Q: The target is a bacterial universal stress protein, with this sequence: MRILVALDQSPFATKVLEKALLLAKHQTAALTIMTVAEDFMDIGDYMDTTAVTDKLFQAAKKAAEGYAAKAKAAEVEASVVVEQGVSPANLIISQAESGKFDLIVMGHQGKSGLSRFLIGSVASRVVSHAPCSVLVIR

The starting minibinder is: LSRFNLREIEVEGKTYRAPILTPPPDEILEVSITEDGKFLRVYFIQYEDGEPDEFEIFFPISYLQ

The predicted pose of the binder on its target:
Amino acid sequence: MRILVALDQSPFATKVLEKALLLAKHQTAALTIMTVAEDFMDIGDYMDTTAVTDKLFQAAKKAAEGYAAKAKAAEVEASVVVEQGVSPANLIISQAESGKFDLIVMGHQGKSGLSRFLIGSVASRVVSHAPCSVLVIR
Amino acid sequence: LSRFNLREIEVEGKTYRAPILTPPPDEILEVSITEDGKFLRVYFIQYEDGEPDEFEIFFPISYLQ
Repeated sequence: MRILVALDQSPFATKVLEKALLLAKHQTAALTIMTVAEDFMDIGDYMDTTAVTDKLFQAAKKAAEGYAAKAKAAEVEASVVVEQGVSPANLIISQAESGKFDLIVMGHQGKSGLSRFLIGSVASRVVSHAPCSVLVIR
Repeated sequence: LSRFNLREIEVEGKTYRAPILTPPPDEILEVSITEDGKFLRVYFIQYEDGEPDEFEIFFPISYLQ
């Protein structure tokens, strides 16, 4: 069984990772930690977004180092992928397809965290197009 | 999740075979089919140290055949 856990750098990402680690142990699953950051390259011709985009990628990279350390401390062997793109949902879906994952694990809310009562647009899009099972942590 | 045993459940008057979750849910709140008909959705709670954690799992209908 192959599990892909998709994380951003929101405070909720820690809970998502902890649940994914417990699940990977229980299922004796191969875990891949995917840290995703947004990119604004699709509007770069209209405005310079390079500084913001680079800052978001460095934050995702730093968060991935922390997530890898948590997996190691929990004695879970995990692969780590850091991705950036204009559509985090499309990145997650593509990773699940190419890696032949059996389960995507993700949070119900993204980086905004402003609405705890609504499913995030990233999670909704991933569910709608997933090539495998999806577990959403609330 | 292919490691789960299956049990019969009824959703909207039709019978489906659903995976038995491990660890099992403490409370199943809803079982439904997604609007596009592609997934079985199970909304459930598990308690950890007395704290309720909420989950939604979506199984492709092809897993249930």

A: Every structure and every shift in binding discussed here is computed by a model, not measured.

Q: What does the binder change F58M do in the first round?

A: It comes out behind in the prediction, so the starting design remains the baseline. F58, on the binder's fifth strand, rests against target V127, V134 and V136 and forms a backbone hydrogen bond with V134. With methionine, the model cannot place the binder reliably. A flexible chain may cover these valines less well than a flat ring.

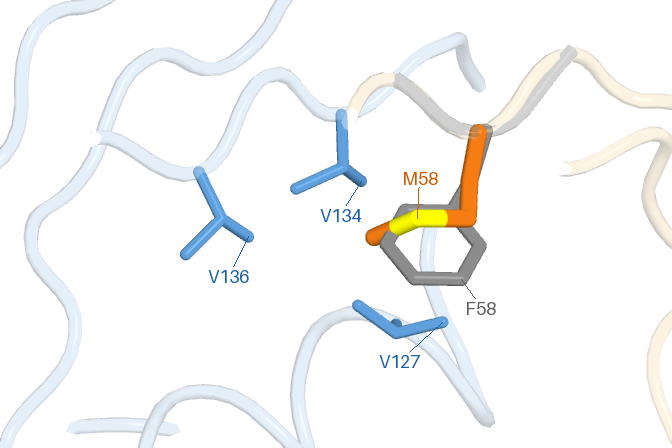
F58M beside target V127, V134 and V136, with the old side chain gray, the new one orange and target residues blue. Only one of the repeated predictions is pictured each time, with dashes for its possible hydrogen bonds; the text counts only contacts that most of the models share.

Q: What about T22E with F59Y?

A: The pair is predicted to bind better, and both enter the baseline. In a binder loop, T22 lies against target H26 and makes a backbone hydrogen bond to Q27, while E22 leans on both residues. Position 59 only grazes target S133 with either ring. The longer glutamate may suit that polar patch, but neither change can be credited alone.

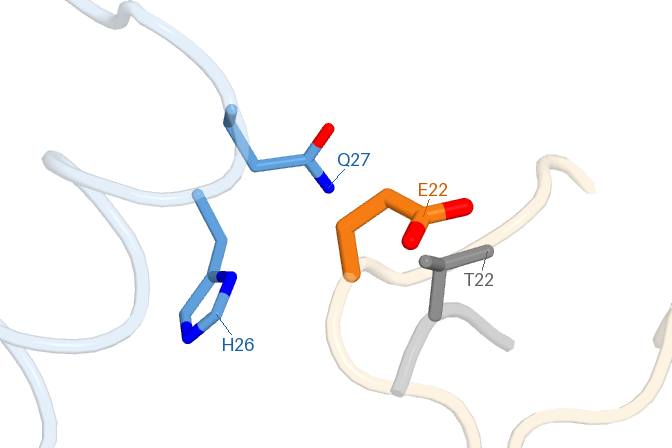
T22E with target H26 and Q27.

Q: How does I20H fare?

A: The prediction is about level, and the baseline stands. Both side chains at this loop position merely brush target Q27, so there seems little to gain or lose.

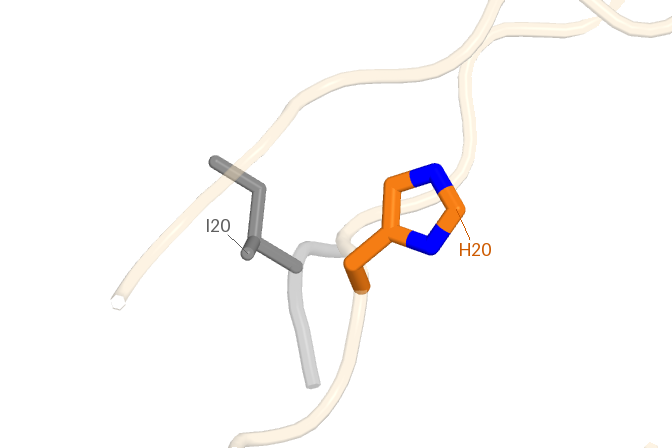
I20H, with no target residue near enough to be drawn.

Q: And F58V?

A: It is far less likely to bind, by the model, and is dropped. Valine keeps the backbone bond to target V134, but of the three valines its side chain reaches only V127. Binder P60 also leaves target S133, although binder F39 meets S128. Valine is probably too short to cover the hydrophobic patch.

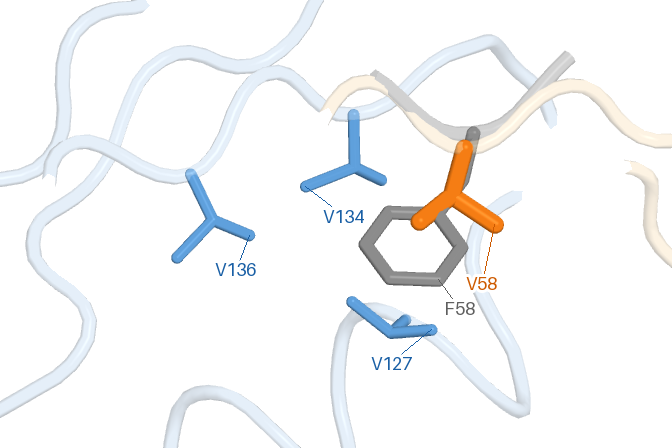
F58V with target V127, V134 and V136.

Q: What happens with P23R and E56L?

A: Predicted binding is essentially unchanged, so neither is kept. The binder's loop loses proline's contact with target H26. On the fifth strand, L56 gives up the salt bridge to target R138 but still lies against it and keeps the backbone bond to V136. Target K19 trades its salt bridges with binder E48 and D53 for one with E22. The bridge to R138 appears dispensable here, though new contacts may compensate.

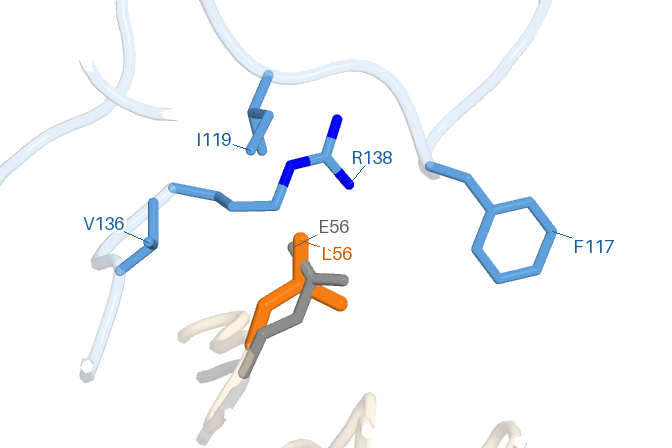
E56L with target F117, I119, V136 and R138.

Q: Where do I20S, L21E, E56N and F58W lead?

A: They come out far behind in the prediction and are discarded. Binder loop positions 20 and 21 stay marginal. N56 keeps its backbone bond but loses target R138, as does binder Y43. W58 reaches target I119 while giving up side-chain contact with V134, and binder F39 leaves V127. Tryptophan may be too bulky, but the blame could be shared.

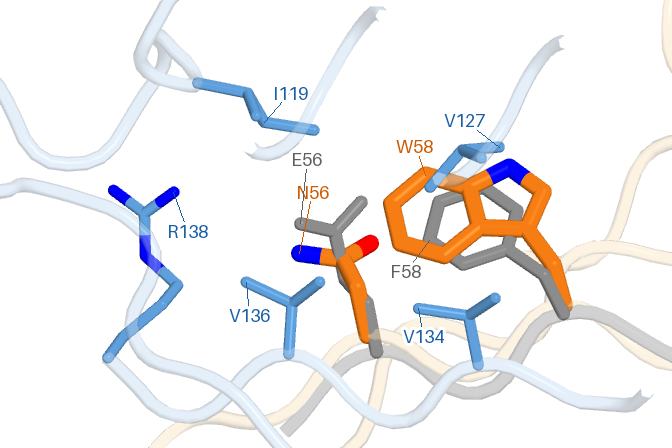
F58W and E56N with target I119, V127, V134, V136 and R138.

Q: What does the model make of E48K and I57L?

A: It predicts much the same binding, and the baseline holds. Reversing the charge on the binder's fourth strand swaps a salt bridge with target K19 for one with E18. Leucine at 57 rests on target L135 as isoleucine does. Both look like even exchanges.

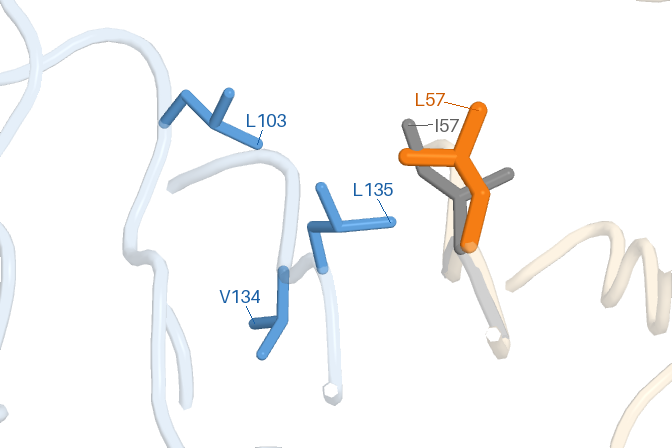
I57L with target L103, V134 and L135.

Q: And E48D alone?

A: It draws level in the prediction and is not adopted. The shorter acid still pairs with target K19, suggesting that exact reach matters little here. Binder E22 slips off target H26 at no evident cost.

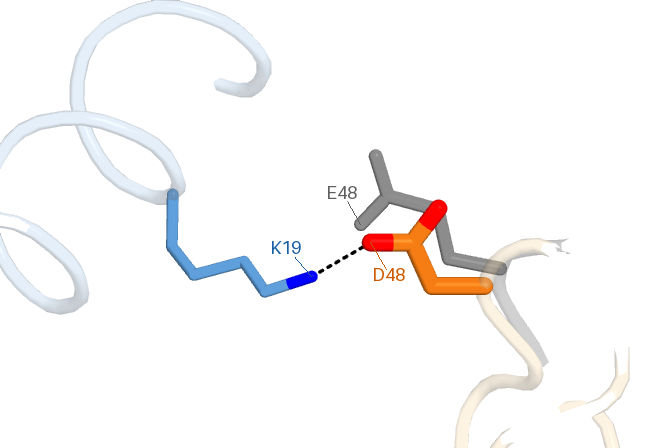
E48D with target K19.

Q: What comes of L21I, F44M, E56Y and Y59L?

A: This set is predicted to bind much worse, and none of it stays. In the baseline, binder F44 sits on target L135 and E56 pairs with R138, while L21 and Y59 are peripheral. The variant has no dependable modelled placement, so the contacts cannot show which change does the harm.

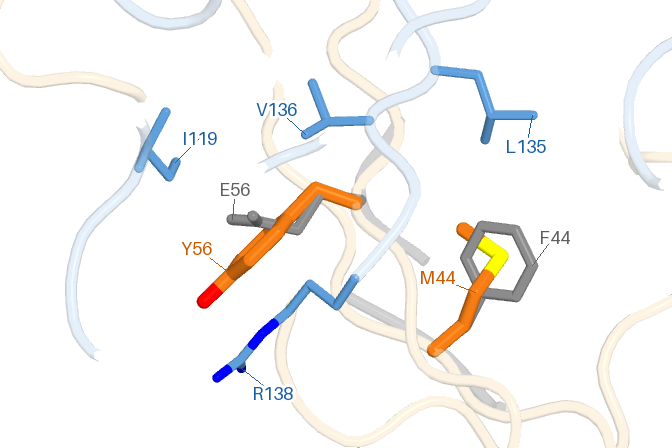
E56Y and F44M with target I119, L135, V136 and R138.

Q: How about L21K, Y43K, D53N and I57M?

A: They fall behind in the prediction, leaving the baseline intact. Binder K21 reaches target M1, and M57 adds L103 to its contact with L135. However, K43 loses tyrosine's contact with target R138, and neutral N53 forfeits the salt bridges to K15 and K19. Removing an acid and adding lysines plausibly suits this basic surface poorly, though no single change is isolated.

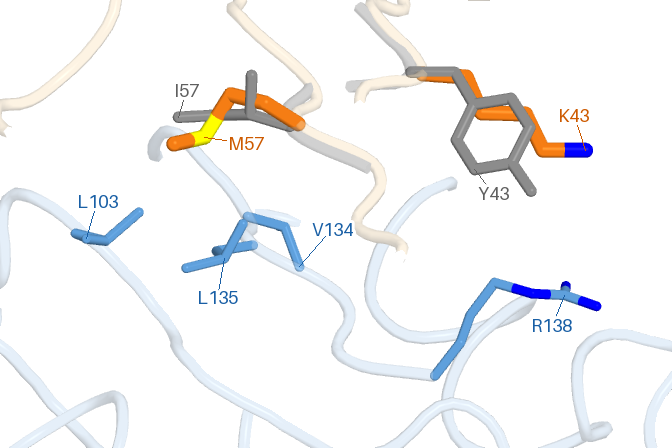
I57M and Y43K with target L103, V134, L135 and R138.

Q: What does D36N do?

A: It makes the design more likely to bind, by the model, and joins the baseline. This binder loop residue only skims target S128 in either form. Binder F39, however, gains contact with S128 and A130, while Y43 leaves R138. Removing the charge may let this edge settle closer, an indirect effect.

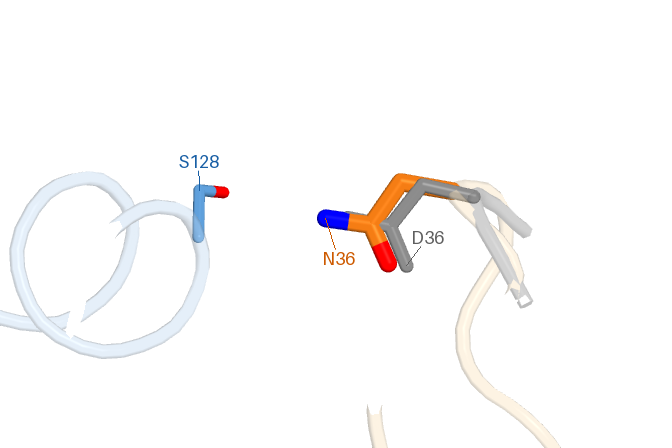
D36N with target S128.

Q: And L21V with E54M?

A: The model expects worse binding, so both are set aside. Binder position 21 remains peripheral. On the fifth strand, E54 forms a salt bridge with target R116 and lies against R138. Methionine touches R116 and keeps the backbone bond to R138, but cannot pair charges, which is the likelier source of the loss.

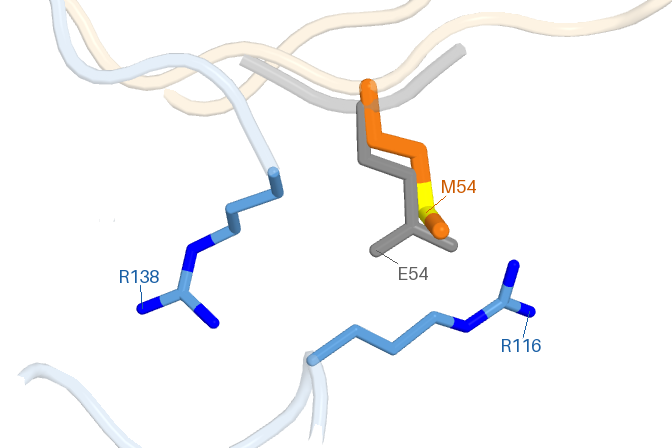
E54M with target R116 and R138.

Q: What follows from L1Y, F4E, L21G and E56I?

A: The design comes out behind in the prediction and is not kept. Binder Y1 gains target M1 and L23, position 4 stays out of contact, and G21 loses leucine's light touches. I56 still lies against target R138 without the salt bridge. Since leucine there is tolerated in another round, that loss may not explain the result, and glycine loosening the loop is another possibility.

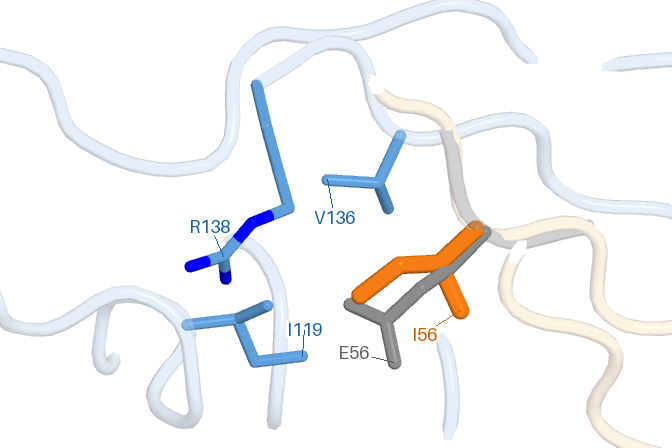
E56I with target I119, V136 and R138.

Q: What about E56R by itself?

A: Predicted binding is far worse, and E56 stays. The backbone bond to target V136 survives, but the salt bridge with R138 gives way to two positive charges side by side. Binder F39 also loses target S128 and A130. Repulsion is the likely cause, and it would explain why this looks costlier than a neutral leucine.

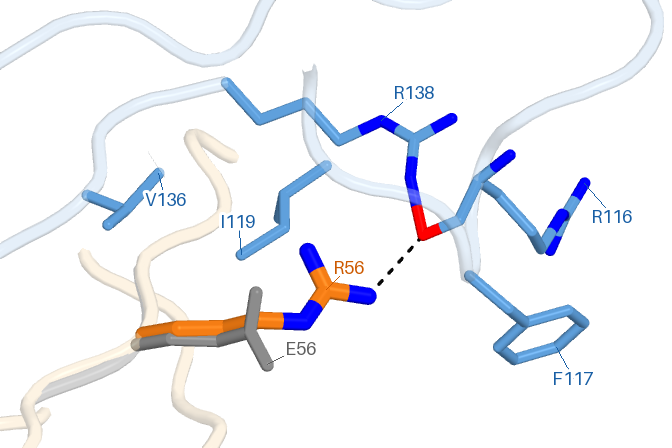
E56R with target R116, F117, I119, V136 and R138.

Q: How do F4I, E22Q, E54R and I57N turn out?

A: Together they are less likely to bind, by the model, and the baseline is retained. Binder I4 makes no lasting contact, and Q22 touches target H26 and Q27. R54 puts a positive charge by target R116 in place of a salt bridge, and N57 sets a polar amide against hydrophobic L135. Either mismatch could account for the drop.

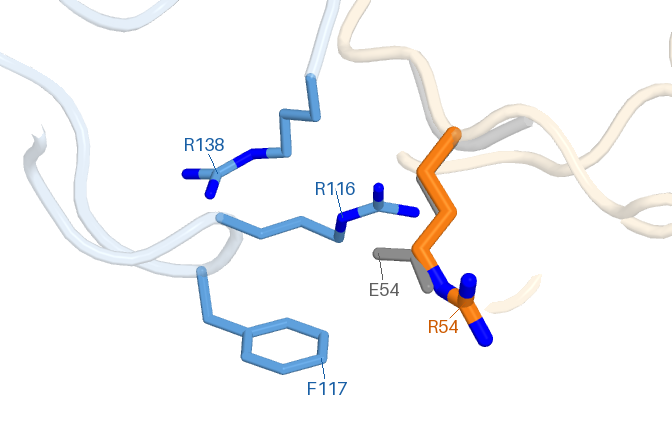
E54R with target R116, F117 and R138.

Q: And I20V, E22K, I57V and P60Y?

A: They are predicted to bind worse and are left out. Binder V20 still grazes target Q27, K22 touches H26 and Q27, and V57 stays on L135. Proline at 60 rests on target C132 and S133, whereas tyrosine lies against P131 and C132 and makes a backbone hydrogen bond to S133. Little is visibly lost beyond binder F39's contact with S128, so the contacts offer no clear explanation.

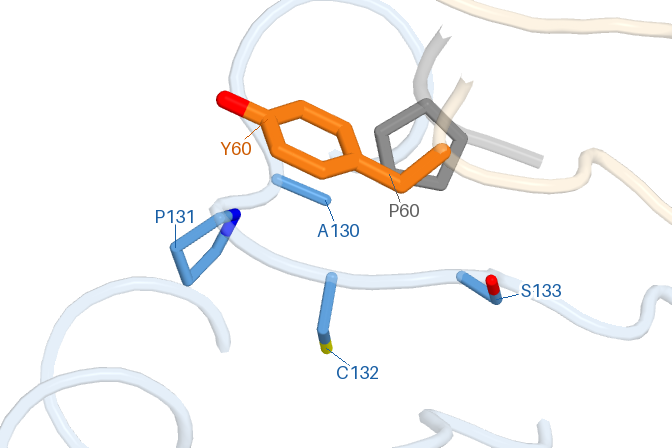
P60Y with target A130, P131, C132 and S133.

Q: What do A18V, F44Y, D49N and S62K give?

A: They come out ahead in the prediction, and all four join the baseline. Only binder position 44, on the fourth strand, touches the target steadily, with either ring resting on L135. Binder E22 loses target Q27, and Y63 loses a hydrogen bond to P131's backbone. The contacts do not account for the gain, and no one change can claim it.

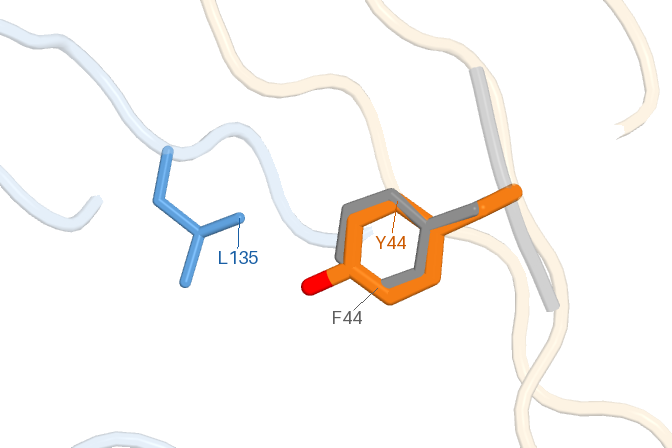
F44Y with target L135.

Q: Which design is best overall?

A: That last baseline, carrying A18V, T22E, D36N, F44Y, D49N, F59Y and S62K. It is predicted to bind far better than the start, with a confidently modelled interface: LSRFNLREIEVEGKTYRVPILEPPPDEILEVSITENGKFLRVYYIQYENGEPDEFEIFYPIKYLQ

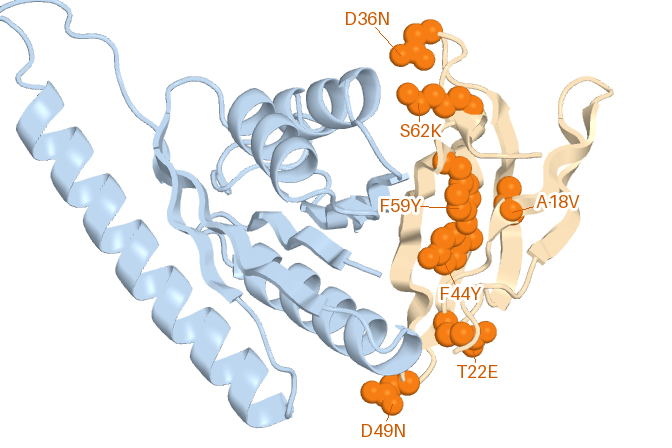
The final complex, with the target pale blue, the binder pale orange and side chains that differ from the start as orange spheres.

Q: What does this target want from a binder?

A: The predictions favor a strand that pairs with the target's own, through backbone bonds from binder positions 54, 56 and 58 to target R138, V136 and V134. Phenylalanine is the preferred fit at 58, covering target V127, V134 and V136. Around target L135, the best design uses binder F55, an aromatic ring at 44 and isoleucine at 57, where leucine also seems acceptable. Binder F39 and P60 extend the contact to target A130, C132 and S133.

Around that hydrophobic core, the model favors acids facing basic residues: binder D53 by target K15 and K19, E54 near R116, and E56 by R138, though leucine may serve at 56. Neutral asparagine is preferred to aspartate at binder position 36, while 20 and 48 look tolerant.

The predictions argue most clearly against methionine or valine at 58 and arginine at 56. With less certainty, because other changes accompany them, they also discourage tryptophan at 58, a polar residue at 57 and removing the acids at 53 and 54.